A lone tryptophan sits among the leucines and charged side chains of a mostly helical site on the target, an ANTAR domain-containing protein from Pedococcus bigeumensis. A 94-residue minibinder against this site was mutated in successive rounds, each starting from the best design so far, called the template. All structures and outcomes described here were computed, and none was measured.

Target sequence: MRIMNDNRNGSAVSEGDRLIAMATGVLMAWLGMNAPRAEKCLRRIAALMETRPADLALYLVDLAEKEAAAVGRDRADSGDAER

Starting binder sequence: SKAEKIVKKIMKEKDPEAIADLAQEFLEALKEGLEEDEAENEEDIETAEDFLKLFKKVVKEKKKKPDSRLESLISSMMQYIKRLFEKIDKKQNQ

Structure prediction before any mutation:
């Protein structure tokens, strides 16, 4: 008996969802808030700016990466992109 | 009202640090003059405080490392601070 497995729970995280989760963590650290509040903050700010949450999230993640590099991450032997 | 006068100053201001100071003043004046507001008002104020904290962080980063992308972000955030604070001010005056 063959049953199609057309279910919609396949992808747990899309690229946009991953960016939103990362930016939520950035906001938690920068603004001192818990994860639910940080995600709500991200989404409300994106709505105010009339942009997608994932687009704002990408921008925040990029900014946080530049800040982290400036703070003195000097263990780049991992072979990452130049993060 | 005091909060309304501050919002009008914000609308005319172009310096990001001055806007941040005025926005903080607005939120403080708003909290002073209103203690029995609705839950919706509290959420909008909370969002405004969070947005302001983020804005201050971005402005600080721009001062460290000037970057055209940061300038664009700051310009956008200033516009939306103005919209958000005007919205909050109008709710208080309904």
């Amino acid at each position: 008996m063959r049953i199609m497995n057309d279910n919609r729970n396949g992808s747990a995280v899309s690229e946009g969802d991953r960016l939103i989760a990362m930016a939520t963590g950035v906001l938690m650290a920068w603004l001192g808030m818990n994860a639910p509040r940080a995600e709500k903050c991200l989404r409300r700010i994106a709505a105010l700016m009339e942009t997608r949450p994932a687009d704002l999230a990408l921008y925040l993640v990029d900014l946080a990466e530049k800040e982290a590099a400036a703070v003195g991450r000097d263990r780049a032997d991992s072979g990452d992109a130049e993060r | 009202s005091k909060a309304e006068k501050i919002v009008k100053k914000i609308m005319k201001e172009k310096d990001p640090e001055a806007i941040a100071d005025l926005a903080q003043e607005f939120l403080e004046a708003l909290k002073e003059g209103l203690e029995e507001d609705e839950a919706e008002n509290e959420e909008d104020i909370e969002t405004a405080e969070d947005f302001l904290k983020l804005f201050k962080k971005v402005v600080k980063e721009k001062k460290k490392k000037p970057d055209s992308r940061l300038e664009s972000l700051i310009s956008s955030m200033m516009q939306y601070i103005k919209r958000l604070f005007e919205k909050i001010d109008k709710k208080q005056n309904q």

## Round 1: positions 51 and 54

The binder's third helix received F to M at position 51 and L to I at position 54. F51 had packed against target I45 and L48, and L54 against target L27, W30 and I45. This variant was predicted to bind about as well as the template, which was kept. M51 held I45 but lost L48, while I54 traded W30 for L31. Both side chains remained hydrophobic, which may explain why the pair was tolerated.

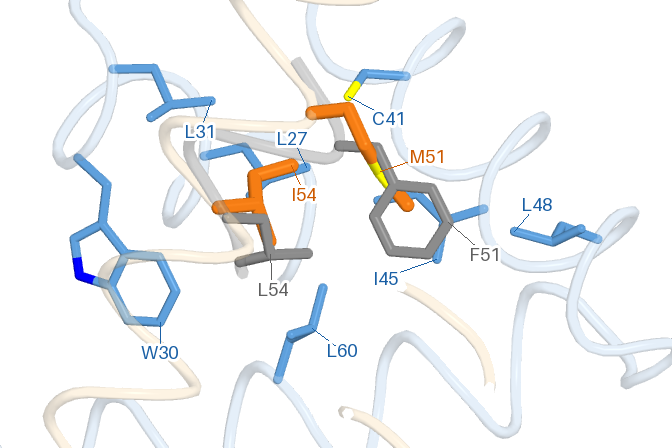
F to M at position 51 and L to I at position 54, with old side chains in gray, new ones in orange and target residues, including L27, W30, I45 and L48, in blue. In every panel, a dashed line is a polar contact in that particular model; the text counts only contacts that most of the models share.

## Round 2: positions 54 and 70

L to N at position 54 was paired with L to A at position 70, in the fourth helix. L54 had rested on target L27, W30 and I45, while L70 had touched target L63 and made a backbone hydrogen bond to Y59. Predicted binding after these mutations was far weaker, and the binder could not be placed reliably. A polar amide and a small methyl group were probably poor substitutes for two leucines on a hydrophobic surface, although their effects were not separated.

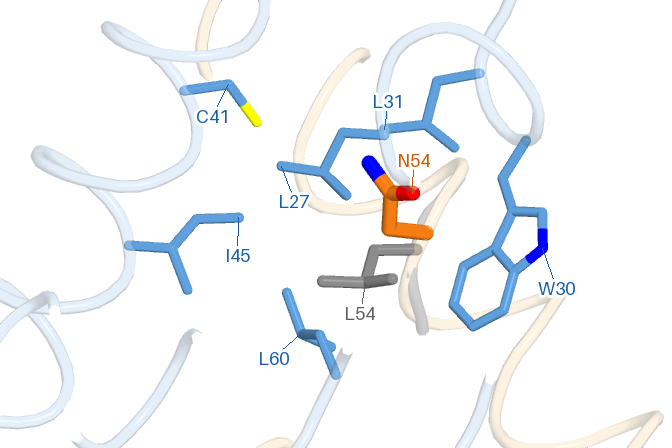
L to N at position 54, laid onto the template's pose, near target L27, W30 and I45.

## Round 3: positions 50, 69 and 76

The mutations were D to R at position 50, R to T at position 69 and S to D at position 76. D50 had formed a salt bridge with target R37 and touched M33 and C41. R69 had contacted target Y59 and paired with D62, close to K66, and S76 had grazed target M49. Engineered into the template, the three loosened predicted binding. No dependable pose emerged, but removing two salt bridges was a plausible cause.

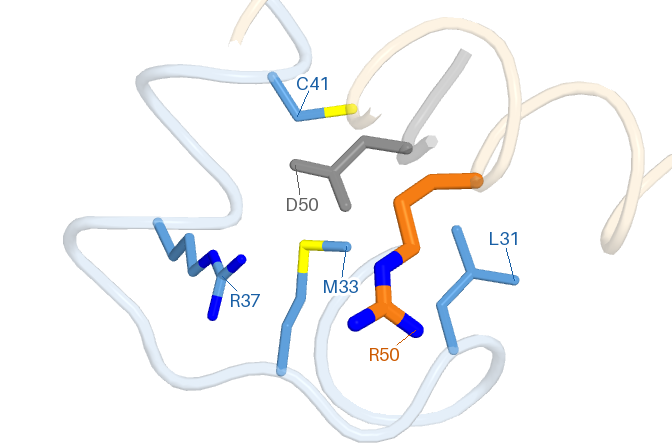
D to R at position 50, near target M33, R37 and C41.

## Round 4: position 50

D to G at position 50 removed the third-helix side chain that had met target M33, R37 and C41. When it was introduced into the template, predicted binding was weakened, and the binder's placement became uncertain. Glycine offers neither charge nor side-chain packing and tends to destabilize helices, any of which could have contributed.

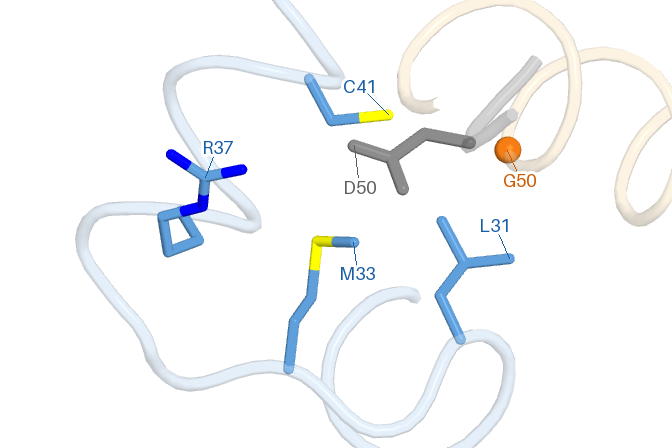
D to G at position 50, beside target L31, M33, R37 and C41.

## Round 5: positions 43, 44 and 57

The third helix received E to K at position 43, D to N at position 44 and K to E at position 57. E43 had formed salt bridges with target K40 and R44, and D44 with R44. K57 had lain against target W30 and paired with E67. The variant was predicted to bind far worse and gave no trustworthy pose. Together, the mutations probably replaced attraction with repulsion at both basic and acidic parts of the site.

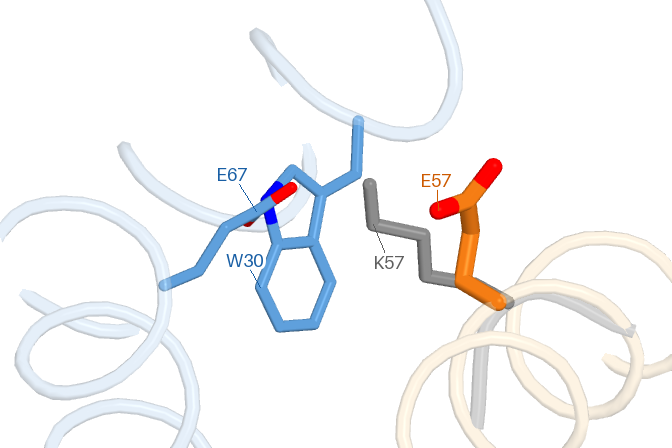
K to E at position 57, laid onto the template's pose, with target W30 and E67.

## Round 6: position 50

D to Y at position 50 put an aromatic ring in place of the carboxylate paired with target R37. Computed binding after this mutation was weaker, and the new contacts could not be assigned. Since arginine and glycine had also appeared in weaker variants, the position seemed to suit a short acidic side chain.

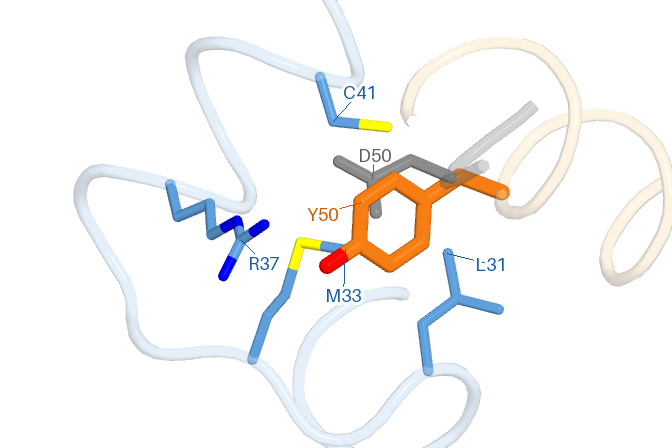
D to Y at position 50, near target M33, R37 and C41.

## Round 7: positions 57, 62 and 79

K to R at position 57 was combined with K to Y at position 62 and Q to R at position 79. Of the old residues, only K57 had steady target contacts, with W30 and E67. Built into the template, the mutations tightened predicted binding, and all three were carried forward.

R57 kept both partners, while Y62 and R79 made no lasting contact. Elsewhere, binder F51 reached target M49, and binder Y80 gained packing and a hydrogen bond with target E50. Arginine's flat guanidinium group may suit a tryptophan next to a glutamate, but this round did not isolate it.

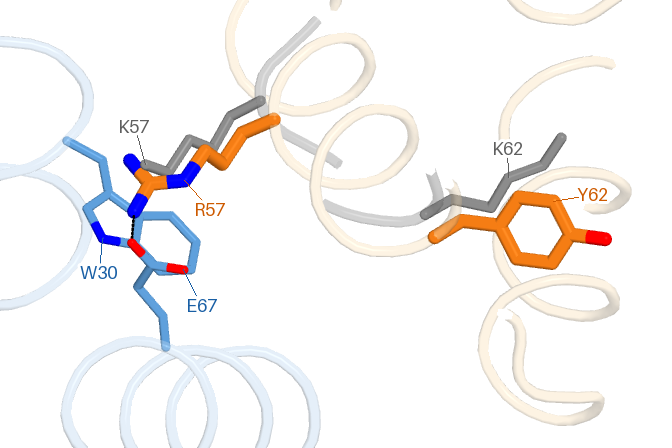
K to R at position 57 and K to Y at position 62, with target W30 and E67.

## Round 8: positions 51 and 58

F to Y at position 51 accompanied V to F at position 58. F51 had packed against target I45, L48 and M49, and V58 against target L63. When both were introduced, modelled binding was weakened. F58 added target L60, but Y51 lost M49, and binder Y80 lost its contacts with target E50. A hydroxyl in a hydrophobic patch, or extra bulk at position 58, may have shifted the helix.

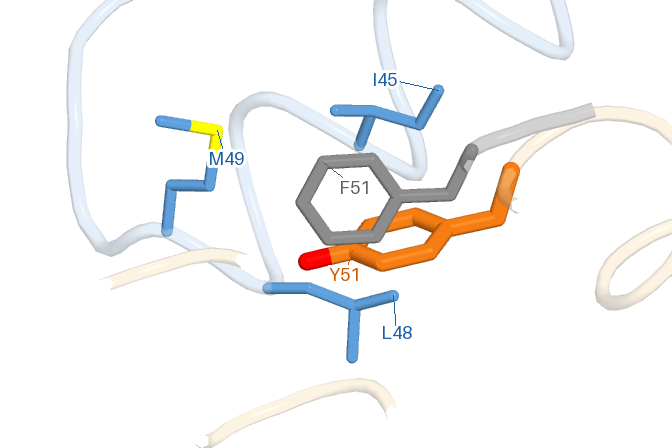
F to Y at position 51, with target I45, L48 and M49.

## Round 9: positions 51, 69 and 73

The mutations were F to M at position 51, R to D at position 69 and L to I at position 73. F51 had covered target I45, L48 and M49, R69 had paired with target D62, and L73 had touched target Y59. The prediction for this variant was poorer binding. M51 and I73 retained their predecessors' partners, whereas D69 had no steady contact, and binder T47 and Y80 lost hydrogen bonds. The missing salt bridge to D62 was a likely contributor.

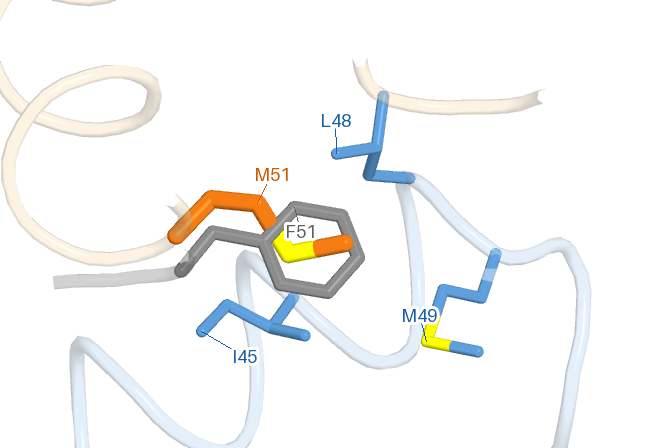
F to M at position 51, beside target I45, L48 and M49.

## Round 10: position 50

D to Y at position 50 was tested on the current template, where D50 had paired with target R37 and touched C41. Predicted binding after the mutation was again weaker, with no reliable pose. The apparent preference for aspartate over a bulky neutral ring thus held in both backgrounds.

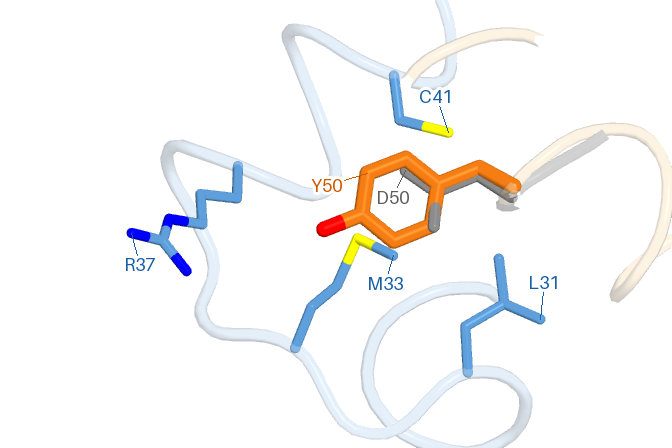
D to Y at position 50, with target L31, M33, R37 and C41.

## Round 11: positions 54 and 72

L to I at position 54 was paired with S to I at position 72. In this template L54 had touched target W30 and L60, while S72 had no persistent partner. Engineered together, the mutations tightened predicted binding, and the variant became the template. I54 packed against target L27, I72 brushed target Y59, and binder D50 lost its salt bridge to R37. The hydrophobic fit may have improved, but the contacts did not clearly explain the gain.

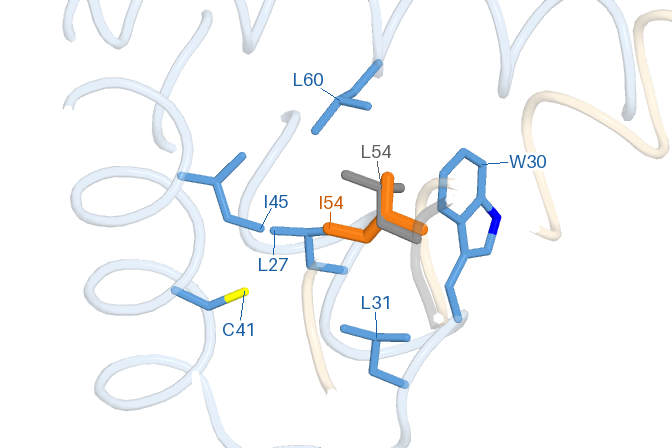
L to I at position 54, among target L27, W30, L31 and L60.

## Round 12: position 51

F to M at position 51 was made alone, replacing the ring that had packed against target I45, L48 and M49. When it was introduced, predicted binding was greatly improved, and the mutation was retained. M51 touched the same three residues, while binder Y80 lost its hydrogen bond to the M49 backbone. Flexible methionine may have fitted this patch more closely than a rigid ring. Rounds 1 and 9 had included it without a net gain, so its benefit probably depended on the accompanying residues.

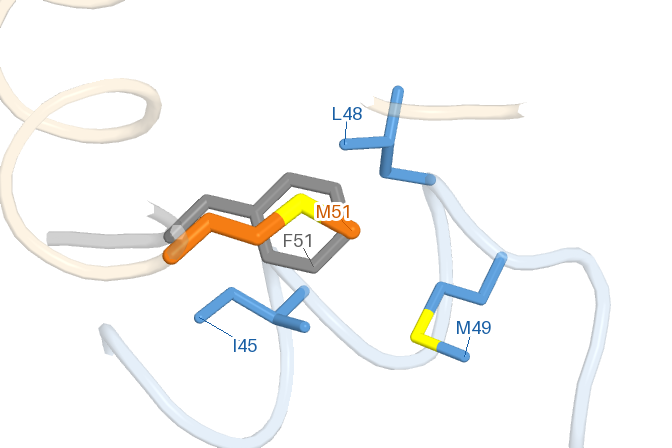
F to M at position 51, near target I45, L48 and M49.

## Round 13: position 69

R to M at position 69 replaced the fourth-helix residue that had lain against target Y59 and paired with D62. This variant was predicted to bind far worse and could not be positioned with confidence. Methionine is long but uncharged, so the result suggested that the salt bridge mattered, in keeping with the earlier threonine and aspartate variants.

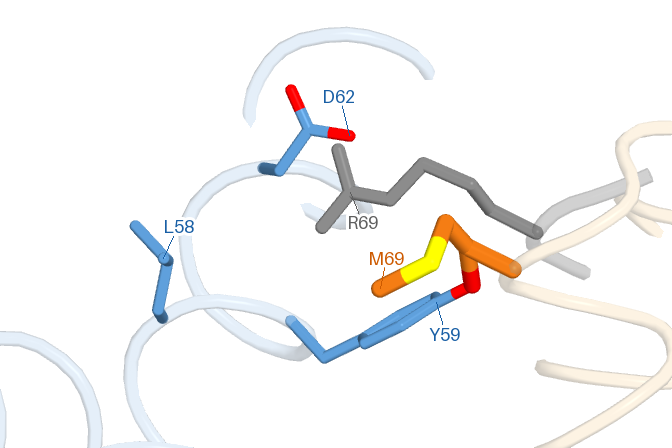
R to M at position 69, with target L58, Y59 and D62.

## Round 14: positions 50 and 69

D to Q at position 50 was combined with R to M at position 69. D50 had touched target L31 and C41, and R69 had engaged target Y59 and D62. Computed binding after the pair was far weaker, and no credible pose was found. Because M69 alone had produced a large loss, the effect of glutamine could not be judged.

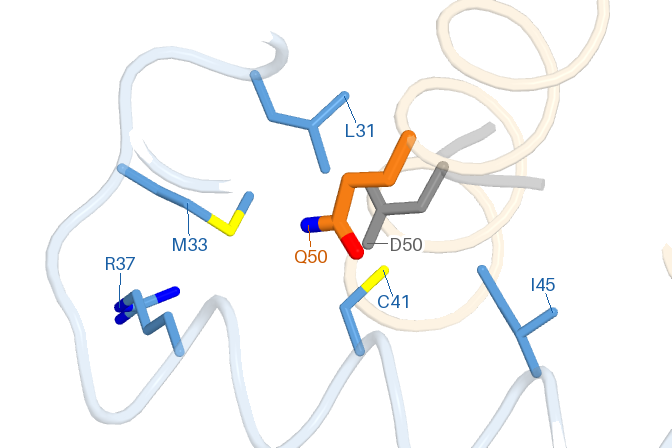
D to Q at position 50, near target L31, R37 and C41.

## Round 15: position 61

E to A at position 61 shortened a third-helix residue that had packed against target L63 and E67, with its carboxylate near that of E67. Engineered into the template, the mutation tightened predicted binding and was carried forward. A61 only grazed L63, and binder V58 also lost its packing there. Relief of charge repulsion probably outweighed the reduced contact.

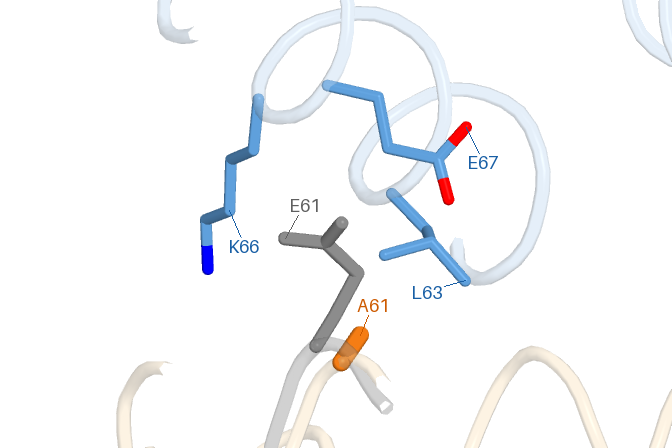
E to A at position 61, with target L63, K66 and E67.

## Round 16: position 57

R to K at position 57 restored the starting residue where arginine had contacted target W30 and E67. When lysine was reintroduced, predicted binding was weakened. K57 kept both partners, although binder R69 lost its packing against target Y59. Positive charge alone therefore seemed insufficient to match arginine, whose broader end group may lie better against the tryptophan.

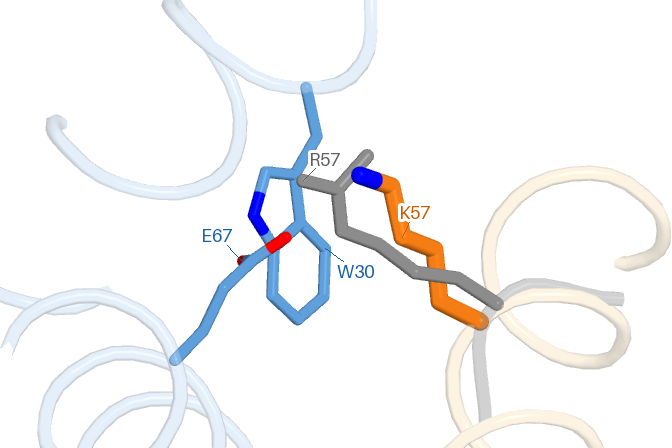
R to K at position 57, beside target W30 and E67.

## Round 17: position 58

V to I at position 58 added one carbon to a side chain that had only brushed target L63. The variant was predicted to bind less well. I58 made the same marginal contact, which left the loss unexplained, although the phenylalanine variant in round 8 was also consistent with little tolerance for bulk here.

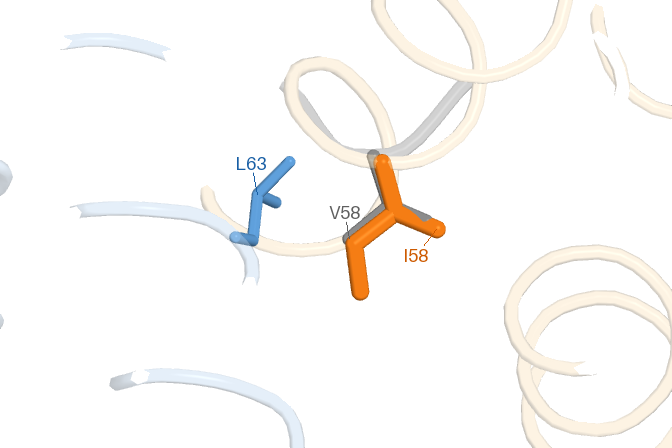
V to I at position 58, near target L63.

## The final design and the target's preferences

The best design came from round 15 and was predicted to bind far better than the start. It differed from the starting binder in carrying M51, I54, R57, A61, Y62, I72 and R79.

Final binder sequence: SKAEKIVKKIMKEKDPEAIADLAQEFLEALKEGLEEDEAENEEDIETAEDMLKIFKRVVKAYKKKPDSRLEILISSMMRYIKRLFEKIDKKQNQ

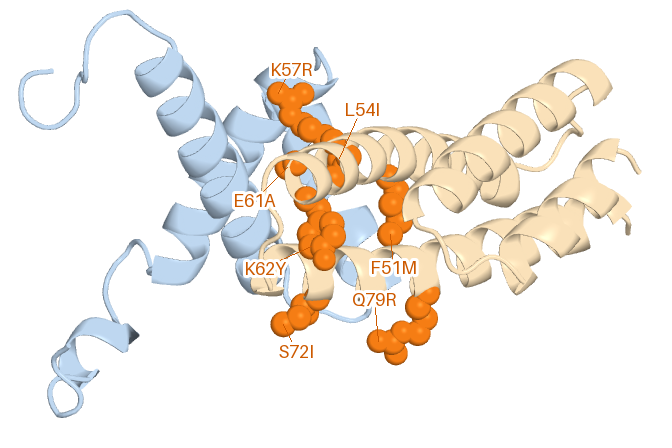
The final complex, with the target in pale blue, the binder in pale orange and side chains that differ from the start as orange spheres.

The predictions favored a hydrophobic center supplied by the binder's third and fourth helices. Methionine at position 51 suited target I45, L48 and M49 in the later template, and a branched hydrophobic residue at position 54 met target L27 and L31. Binder L73 covered target Y59, while binder M77, Y80 and L84 packed around target L48 and M49. The separate contributions of I54, Y62, I72 and R79 were not established.

Around this center, the predictions favored complementary charges. Arginine was preferred at binder position 57, against target W30 and E67, and at position 69, against target Y59 and D62. Acidic binder residues E43 and E46 paired with target R44, with E46 also reaching R37, and binder R83 paired with target E50. Aspartate remained the favored residue at position 50, even though its salt bridge did not persist. Position 61 did better with small, neutral alanine than with an acid beside target E67.

On the same computed evidence, the changes to avoid were removing R69, replacing D50 with glycine or tyrosine, and enlarging V58. Variants with several mutations also argued against reversing the charges at positions 43 and 57 and against giving up hydrophobic bulk at positions 54 and 70.